Editing a nanobody against MazF

The target is the transcriptional modulator of MazE/toxin, MazF, from Methanoplanus: MPAYRKGDVVLATVGMNGRWPDKVRPAVIIRDSGGKDVELCPVTSRIPNSGNFIPVELYDFESGGLDMFSESYILLSEKRTIKKREIVCRKGRLSKEFILEITAAFSS

The starting nanobody, numbered sequentially like the target: QVQLVESGGGLVQPGRSLRLSCAASGYDFGSIDMAWYRQAPGKQRELVASIFAGRRTAYADSVKGRFTISRDNGKNTVYLQMNSLKPEDTAVYYCNVPTTNYWGQGTQVTVSS

A model of the two together, with the target as the first chain:
Amino acid sequence: MPAYRKGDVVLATVGMNGRWPDKVRPAVIIRDSGGKDVELCPVTSRIPNSGNFIPVELYDFESGGLDMFSESYILLSEKRTIKKREIVCRKGRLSKEFILEITAAFSS
Amino acid sequence: QVQLVESGGGLVQPGRSLRLSCAASGYDFGSIDMAWYRQAPGKQRELVASIFAGRRTAYADSVKGRFTISRDNGKNTVYLQMNSLKPEDTAVYYCNVPTTNYWGQGTQVTVSS
């Protein structure tokens, strides 16, 4: 089974707000406990009107990145558990500094 | 108990500028996220700008390049500098602490020729 670390950025099949159909979109890995499941937060190009989020820029990646033509937002309020099989590929990894910012943002 | 007081609204002509202030009390200001929202008559309240406890900011597409959010932790105040105002910016502007859902009473901004 592949192992992921907090701050890995992937493409995965995931929905948002429960009202939108699942589709392949960027996501940030939050936790991998070693099993078949992984916790992640979706990334969207549209600023959310409510809920907890944090913007991400290309300079926040220590390796790789997303092909971003617009600003992107990590939806912290949309954290969910998915099967690792739903992950299509790895796209990059966020910087250590930004991972600390994300961790602090969960600690309301 | 947190209290938020908005000020700086008014009536201005299109193309002019206003600076809104949100004074906070009863809170450790430097460790929180703050946001400005606006609501026009008959419309849903919408996010305008956010400033995070670090220095990261986010803006609605409709205001990018025209509005700037900033904070002065020494004065426990968040600002919204609004340049190149348009009639579409007419609304009541509210400041908010997103994590606690505390809201101010709002300040009216009217952009009209």
């Amino acid at each position: 089974m592949p192992a992921y670390r907090k701050g890995d950025v992937v493409l995965a099949t995931v929905g948002m707000n429960g009202r939108w159909p699942d589709k392949v979109r960027p996501a940030v890995i939050i936790r991998d406990s070693g099993g078949k499941d992984v916790e992640l937060c979706p990334v969207t190009s549209r600023i959310p009107n409510s809920g907890n989020f944090i913007p991400v820029e290309l300079y926040d990646f220590e390796s790789g990145g997303l092909d971003m033509f617009s600003e992107s937002y990590i939806l912290l309020s949309e954290k969910r558990t998915i099967k690792k099989r739903e992950i299509v590929c790895r796209k990059g990894r966020l910087s250590k500094e930004f991972i600390l910012e994300i961790t602090a943002a969960f600690s309301s | 108990q947190v209290q938020l007081v908005e000020s700086g609204g008014g009536l201005v002509q299109p193309g002019r500028s206003l600076r809104l202030s949100c004074a906070a009390s009863g809170y450790d200001f430097g460790s929180i996220d703050m946001a400005w929202y606006r609501q026009a008559p008959g419309k849903q309240r919408e996010l305008v700008a956010s400033i995070f406890a670090g220095r990261r900011t986010a803006y609605a597409d409709s205001v990018k390049g025209r509005f700037t959010i900033s904070r002065d932790n020494g004065k426990n105040t968040v600002y919204l500098q609004m340049n190149s105002l348009k009639p579409e910016d007419t609304a009541v502007y509210y400041c908010n602490v997103p994590t606690t859902n505390y809201w101010g009473q709002g300040t009216q901004v009217t952009v009209s020729s």

All structures and binding changes here are computed predictions, not measurements.

The first variant, F52Y+P98M, is predicted to bind far better than the start. Y52 keeps the old ring's contacts with target F53, I54 and P55 and adds a hydrogen bond to the F53 backbone. In CDR3, M98 reaches target F53, where proline had no steady contact. Either edit could account for the gain, which comes despite framework R45 losing its hydrogen bond to target N49. This becomes the parent sequence.

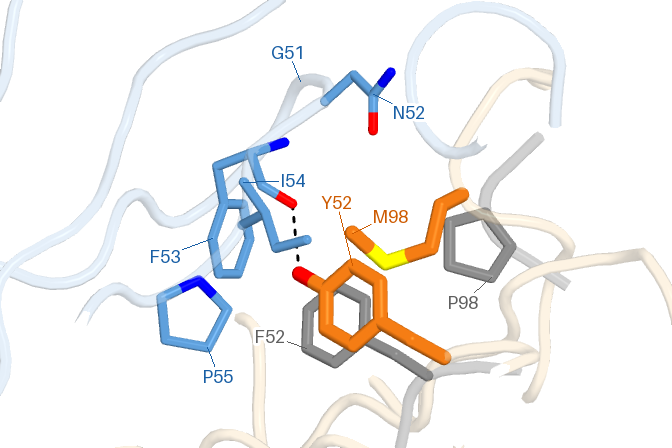
F52Y+P98M beside target N52, F53, I54 and P55, with old side chains gray, new ones orange and target residues blue. Here and below, any dashes link polar atoms that lie close in one sampled model; a bond that most other predictions lack is treated as absent in the text.

D28T+A58L+T99V is expected to enhance affinity. In CDR2, alanine 58 touched only target P55, while the longer leucine also reaches I47 and Y73, plausibly covering more hydrophobic surface. V99 stays against target S108 but gives up threonine's hydrogen bond there and its contact with N52. Position 28 remains outside the interface, and framework Y37 and R45 pick up target N49. All three edits carry forward.

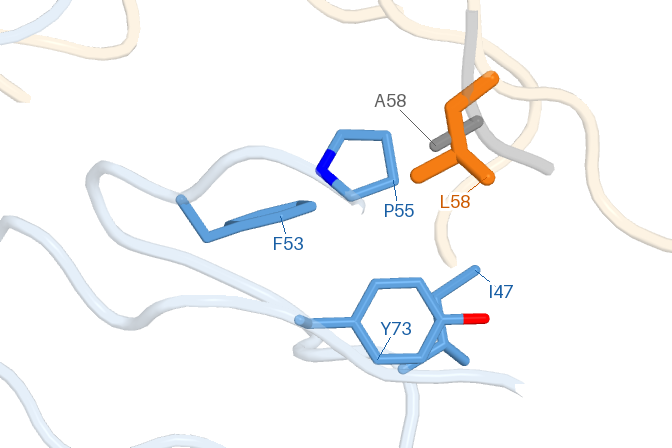
A58L with target I47, F53, P55 and Y73.

Y52R+R56L brings a large predicted loss, and the model cannot place the variant reliably. In the parent sequence, CDR2's R56 lies along target I54, P55 and F98 and forms salt bridges with D60 and E101. Leucine cannot pair with those acids, and arginine at 52 puts a charge where a ring met hydrophobic side chains.

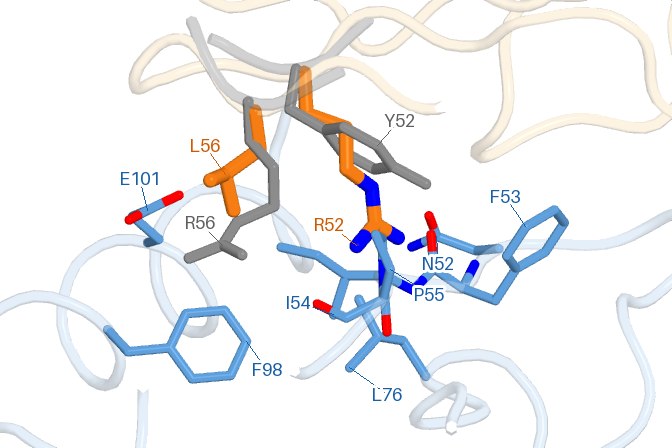
Y52R+R56L laid onto the parent's pose, near target F53, I54, P55, F98 and E101.

With D33N+Y52R, predicted binding is much weaker, again without a trustworthy pose. R56 is intact this time, which points to the missing tyrosine, although changing CDR1's D33 may also disturb its hydrogen bond to target S108.

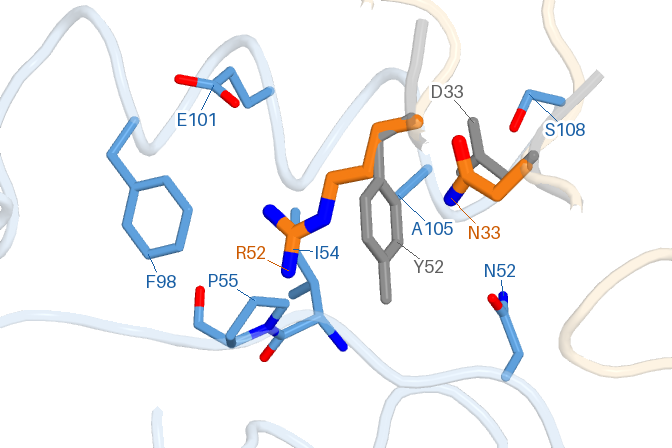
D33N+Y52R laid onto the parent's pose, near target I54, P55, A105 and S108.

Y52I+R56K is predicted to bind far worse and yields no dependable complex. Isoleucine is hydrophobic but lacks tyrosine's flat ring and hydroxyl, and lysine keeps the charge without arginine's broad hydrogen-bonding head. Those general properties alone appear insufficient at one or both positions.

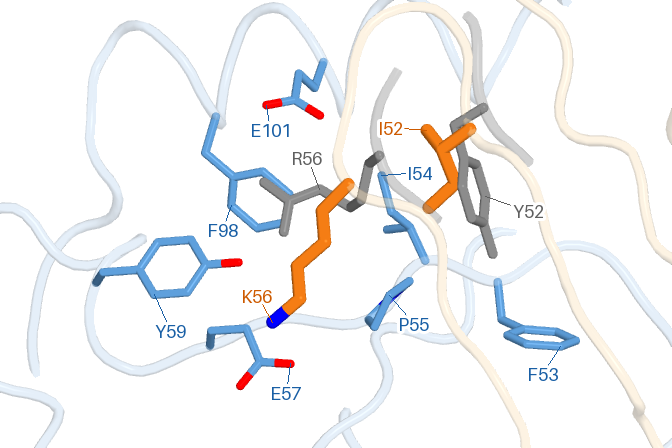
Y52I+R56K laid onto the parent's pose, near target F53, I54, P55, F98 and E101.

S31P+D33Q+L58N is expected to reduce affinity sharply, and its placement is uncertain. Asparagine puts a polar group where leucine met target I47, P55 and Y73. Proline may also constrain CDR1, and glutamine alters the residue that bonded to target S108, so no single cause stands out.

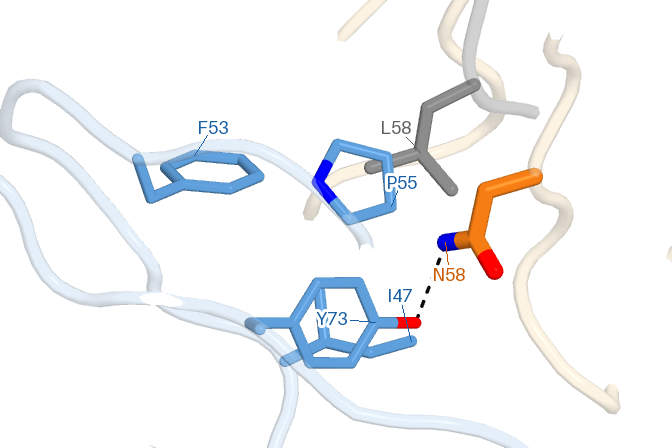
L58N with target I47, F53, P55 and Y73.

M34V+G54L+T100I gives a predicted gain. Only the CDR2 edit adds a contact: L54 rests against target helix residue E101, perhaps along the nonpolar part of its side chain, where glycine had no steady partner. Positions 34 and 100 stay off the target, though they could act through the nanobody's own shape. This is the new parent sequence.

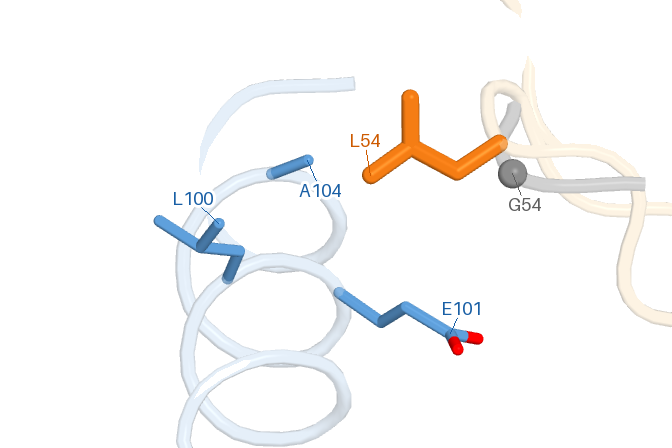
G54L with target L100, E101 and A104.

G30S+D33A+A53S is predicted to bind worse. Alanine 33 loses aspartate's contact with target S108, binder position 53 trades a faint touch on S108 for one on E101, and S30 makes no steady contact. Binder R56, L58 and V99 actually gain interactions, so the contacts do not readily explain the loss.

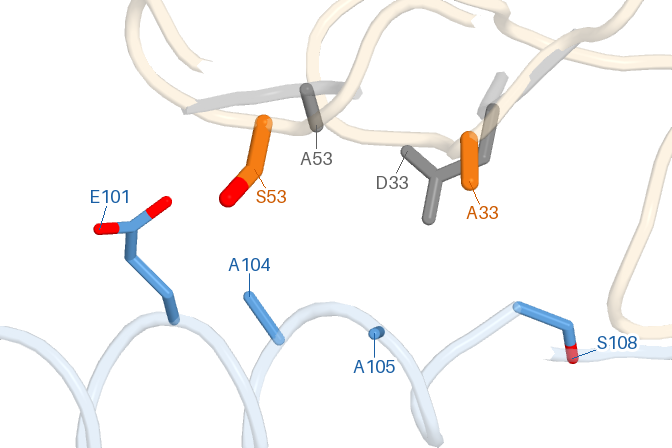
D33A and A53S with target E101, A104, A105 and S108.

A large predicted loss follows D33S+M98G+V99Y. Methionine 98 lay against target N52 and F53, whereas glycine only grazes G51, N52 and S77, probably leaving F53 less covered. S33 loses target S108, and the bulkier Y99 gains no partner beyond that same serine. Binder R56 also loses its salt bridge to target E101.

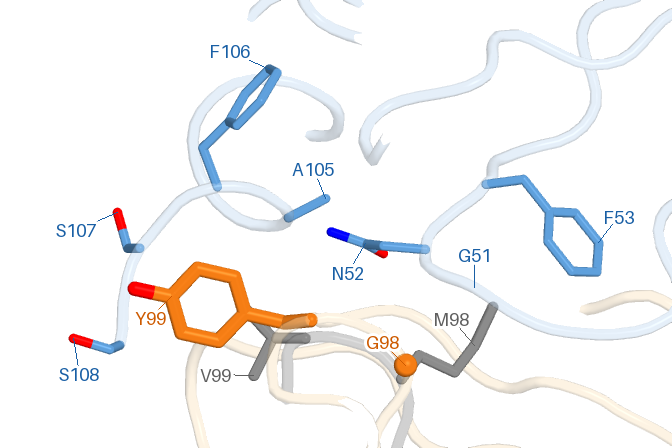
M98G and V99Y with target N52, F53, F106 and S108.

D33A+R55G+T57L leaves predicted binding about the same, so the parent sequence stays. CDR2 positions 55 and 57 have no steady target contact before or after. A33 again lets go of target S108, while binder I32 settles against it and V99 reaches target F106. Aspartate 33 therefore looks dispensable, at least in this combination.

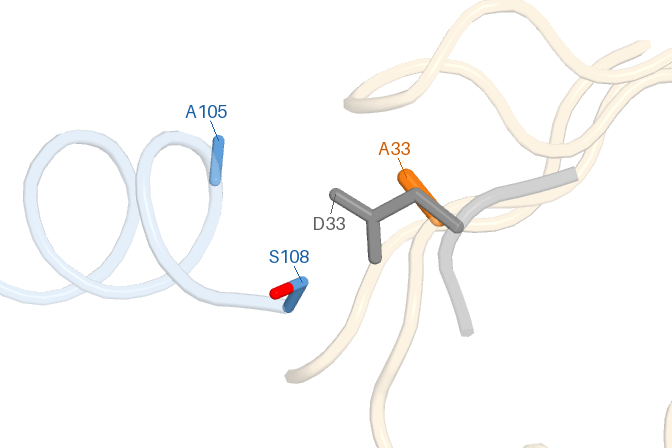
D33A with target A105 and S108.

Y27W+R56K+L58F is inferior by the score. K56 keeps the contacts with target I54, P55 and F98 and the salt bridge to D60, but its bridge to E101 gives way to a backbone hydrogen bond. F58 meets the same target P55 and Y73 as leucine, and W27 loses a marginal touch on S108. The missing charge pair is a plausible cost, despite new backbone bonds from binder L54 and R55 to target E101.

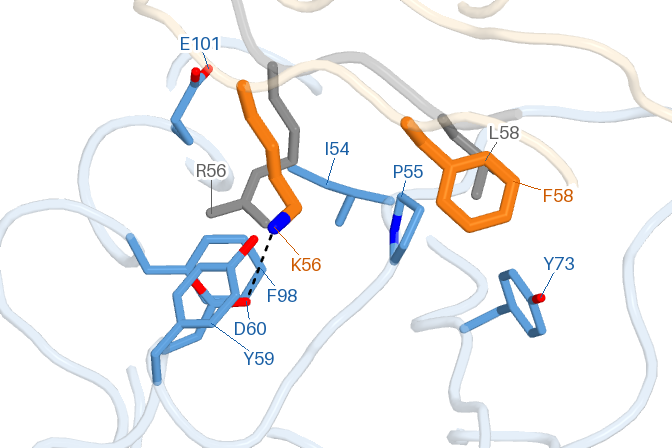
R56K and L58F with target P55, D60, Y73, F98 and E101.

S31E+R56K+N101H is predicted to bind much more weakly. Lysine again forms a salt bridge with target D60 but not with E101, although it touches the latter. Position 31 still only brushes target S108, and CDR3's H101 sits more firmly against target G51 than asparagine did. Arginine's wider head may be what lets it serve both acids.

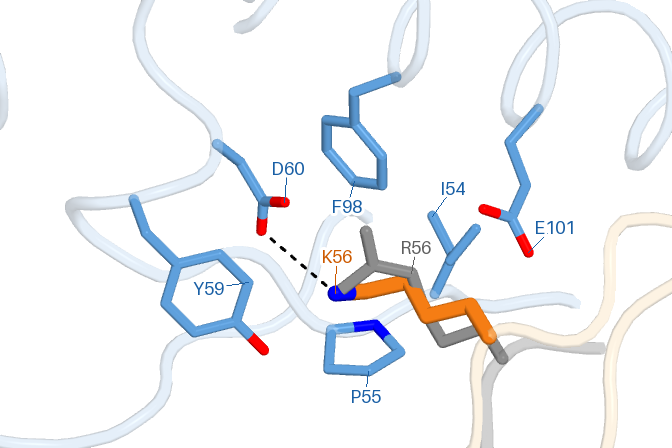
R56K with target I54, P55, D60, F98 and E101.

F29L+M98L+V99I is expected to reduce affinity. Leucine 98 keeps target N52 but loses F53, which the longer, unbranched methionine reached. I99 extends from target S108 to F106 and S107, apparently without making up the difference. Position 29 has no steady target contact either way, though shrinking it could affect how CDR1 folds.

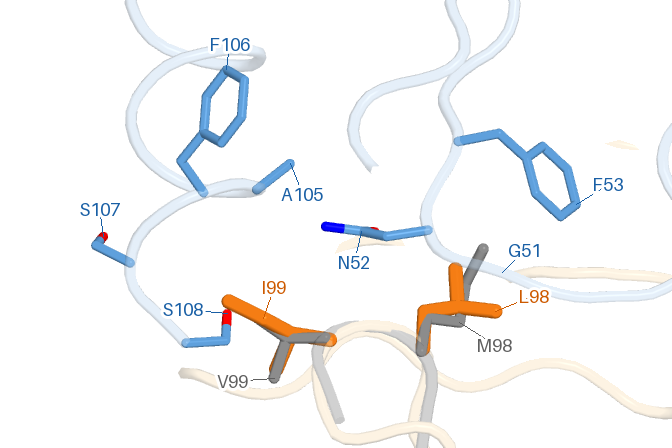
M98L and V99I with target N52, F53, F106, S107 and S108.

For S31A+L54M+R56K, the predicted loss is large. M54 adds target L100 to leucine's contact with E101, and A31 gives up only a slight touch on S108. K56 once more lacks the salt bridge to target E101. That recurring pattern implicates lysine, though it never appears as a lone edit.

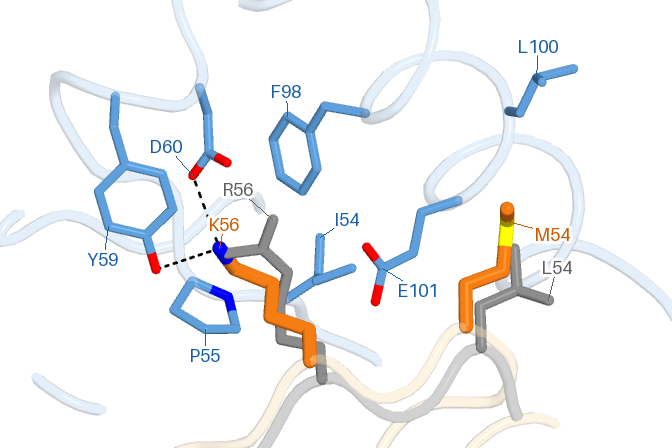
L54M and R56K with target D60, F98, L100 and E101.

I32V+Y52F is predicted to bind worse. Phenylalanine still lies on target F53, I54 and P55, but without a hydroxyl it loses the hydrogen bond to the F53 backbone. Since CDR1's V32 makes firmer contact with target S108 than isoleucine did, the lost bond is the likelier explanation.

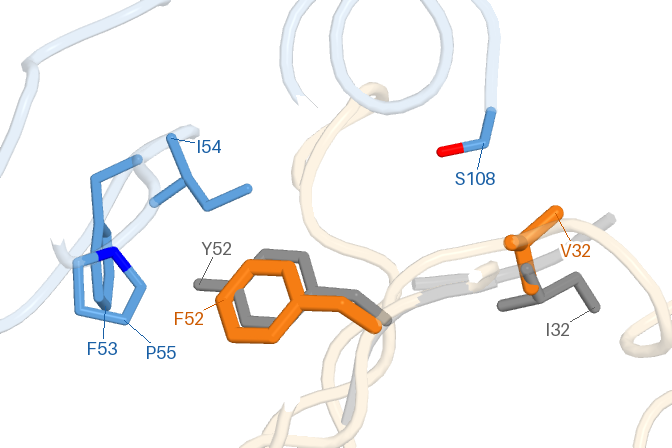
I32V+Y52F with target F53, I54, P55 and S108.

S31N+D33E+Y52N is far inferior by the score, with no reliable docking position. Asparagine can form hydrogen bonds, but is probably too small and polar to cover target F53, I54 and P55 as tyrosine does. The two CDR1 edits near target S108 may contribute too.

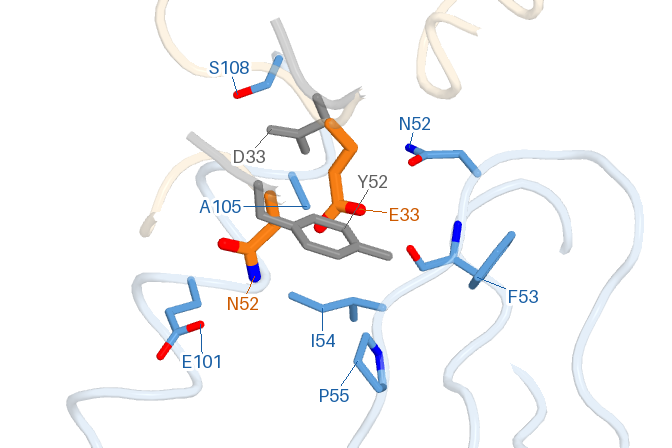
D33E and Y52N laid onto the parent's pose, near target F53, I54, P55 and S108.

S31G+D33E+V99F is expected to reduce affinity greatly. The longer E33 moves from target S108 to A105, G31 skims A104 and S108, and F99 adds F106 to valine's contact with S108. These contacts do not explain so large a drop, though an acid beside nonpolar A105 or an oversized ring could be costly.

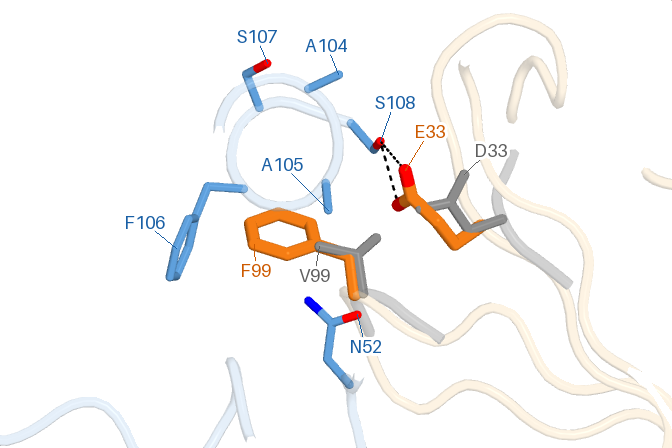
D33E and V99F with target A104, A105, F106 and S108.

The best design overall carries F52Y+P98M, D28T+A58L+T99V and M34V+G54L+T100I. It has a confidently modelled interface and is predicted to bind far better than the start: QVQLVESGGGLVQPGRSLRLSCAASGYTFGSIDVAWYRQAPGKQRELVASIYALRRTLYADSVKGRFTISRDNGKNTVYLQMNSLKPEDTAVYYCNVMVINYWGQGTQVTVSS

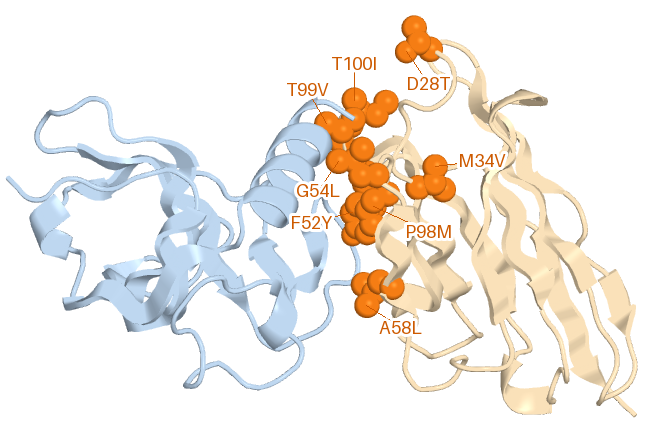
The final complex, with the target pale blue, the binder pale orange and side chains that differ from the start as orange spheres.

The predictions favor a binder that covers the target's F53, I54 and P55 strand and pairs with the nearby acids. Tyrosine at binder position 52 supplies both a ring and a backbone hydrogen bond, and arginine at 56 bridges target D60 and E101. Around them, the model prefers methionine at 98 to reach target F53, leucine at 58 against P55 and Y73, leucine at 54 against E101, and a compact valine at 99 beside S108. Framework Y37, R45 and L47 complete the interface at target I47, N49 and F53, while binder D61 sits near the like-charged target E71, an untested possible liability.

The predictions argue against replacing binder Y52 or R56, even with phenylalanine or lysine, and against shortening 98, making 58 polar or putting an aromatic ring at 99. Binder positions 55 and 57 look tolerant, as does alanine at 33 in one setting. Every variant combines edits, so these preferences are inferences, strongest where the same pattern recurs.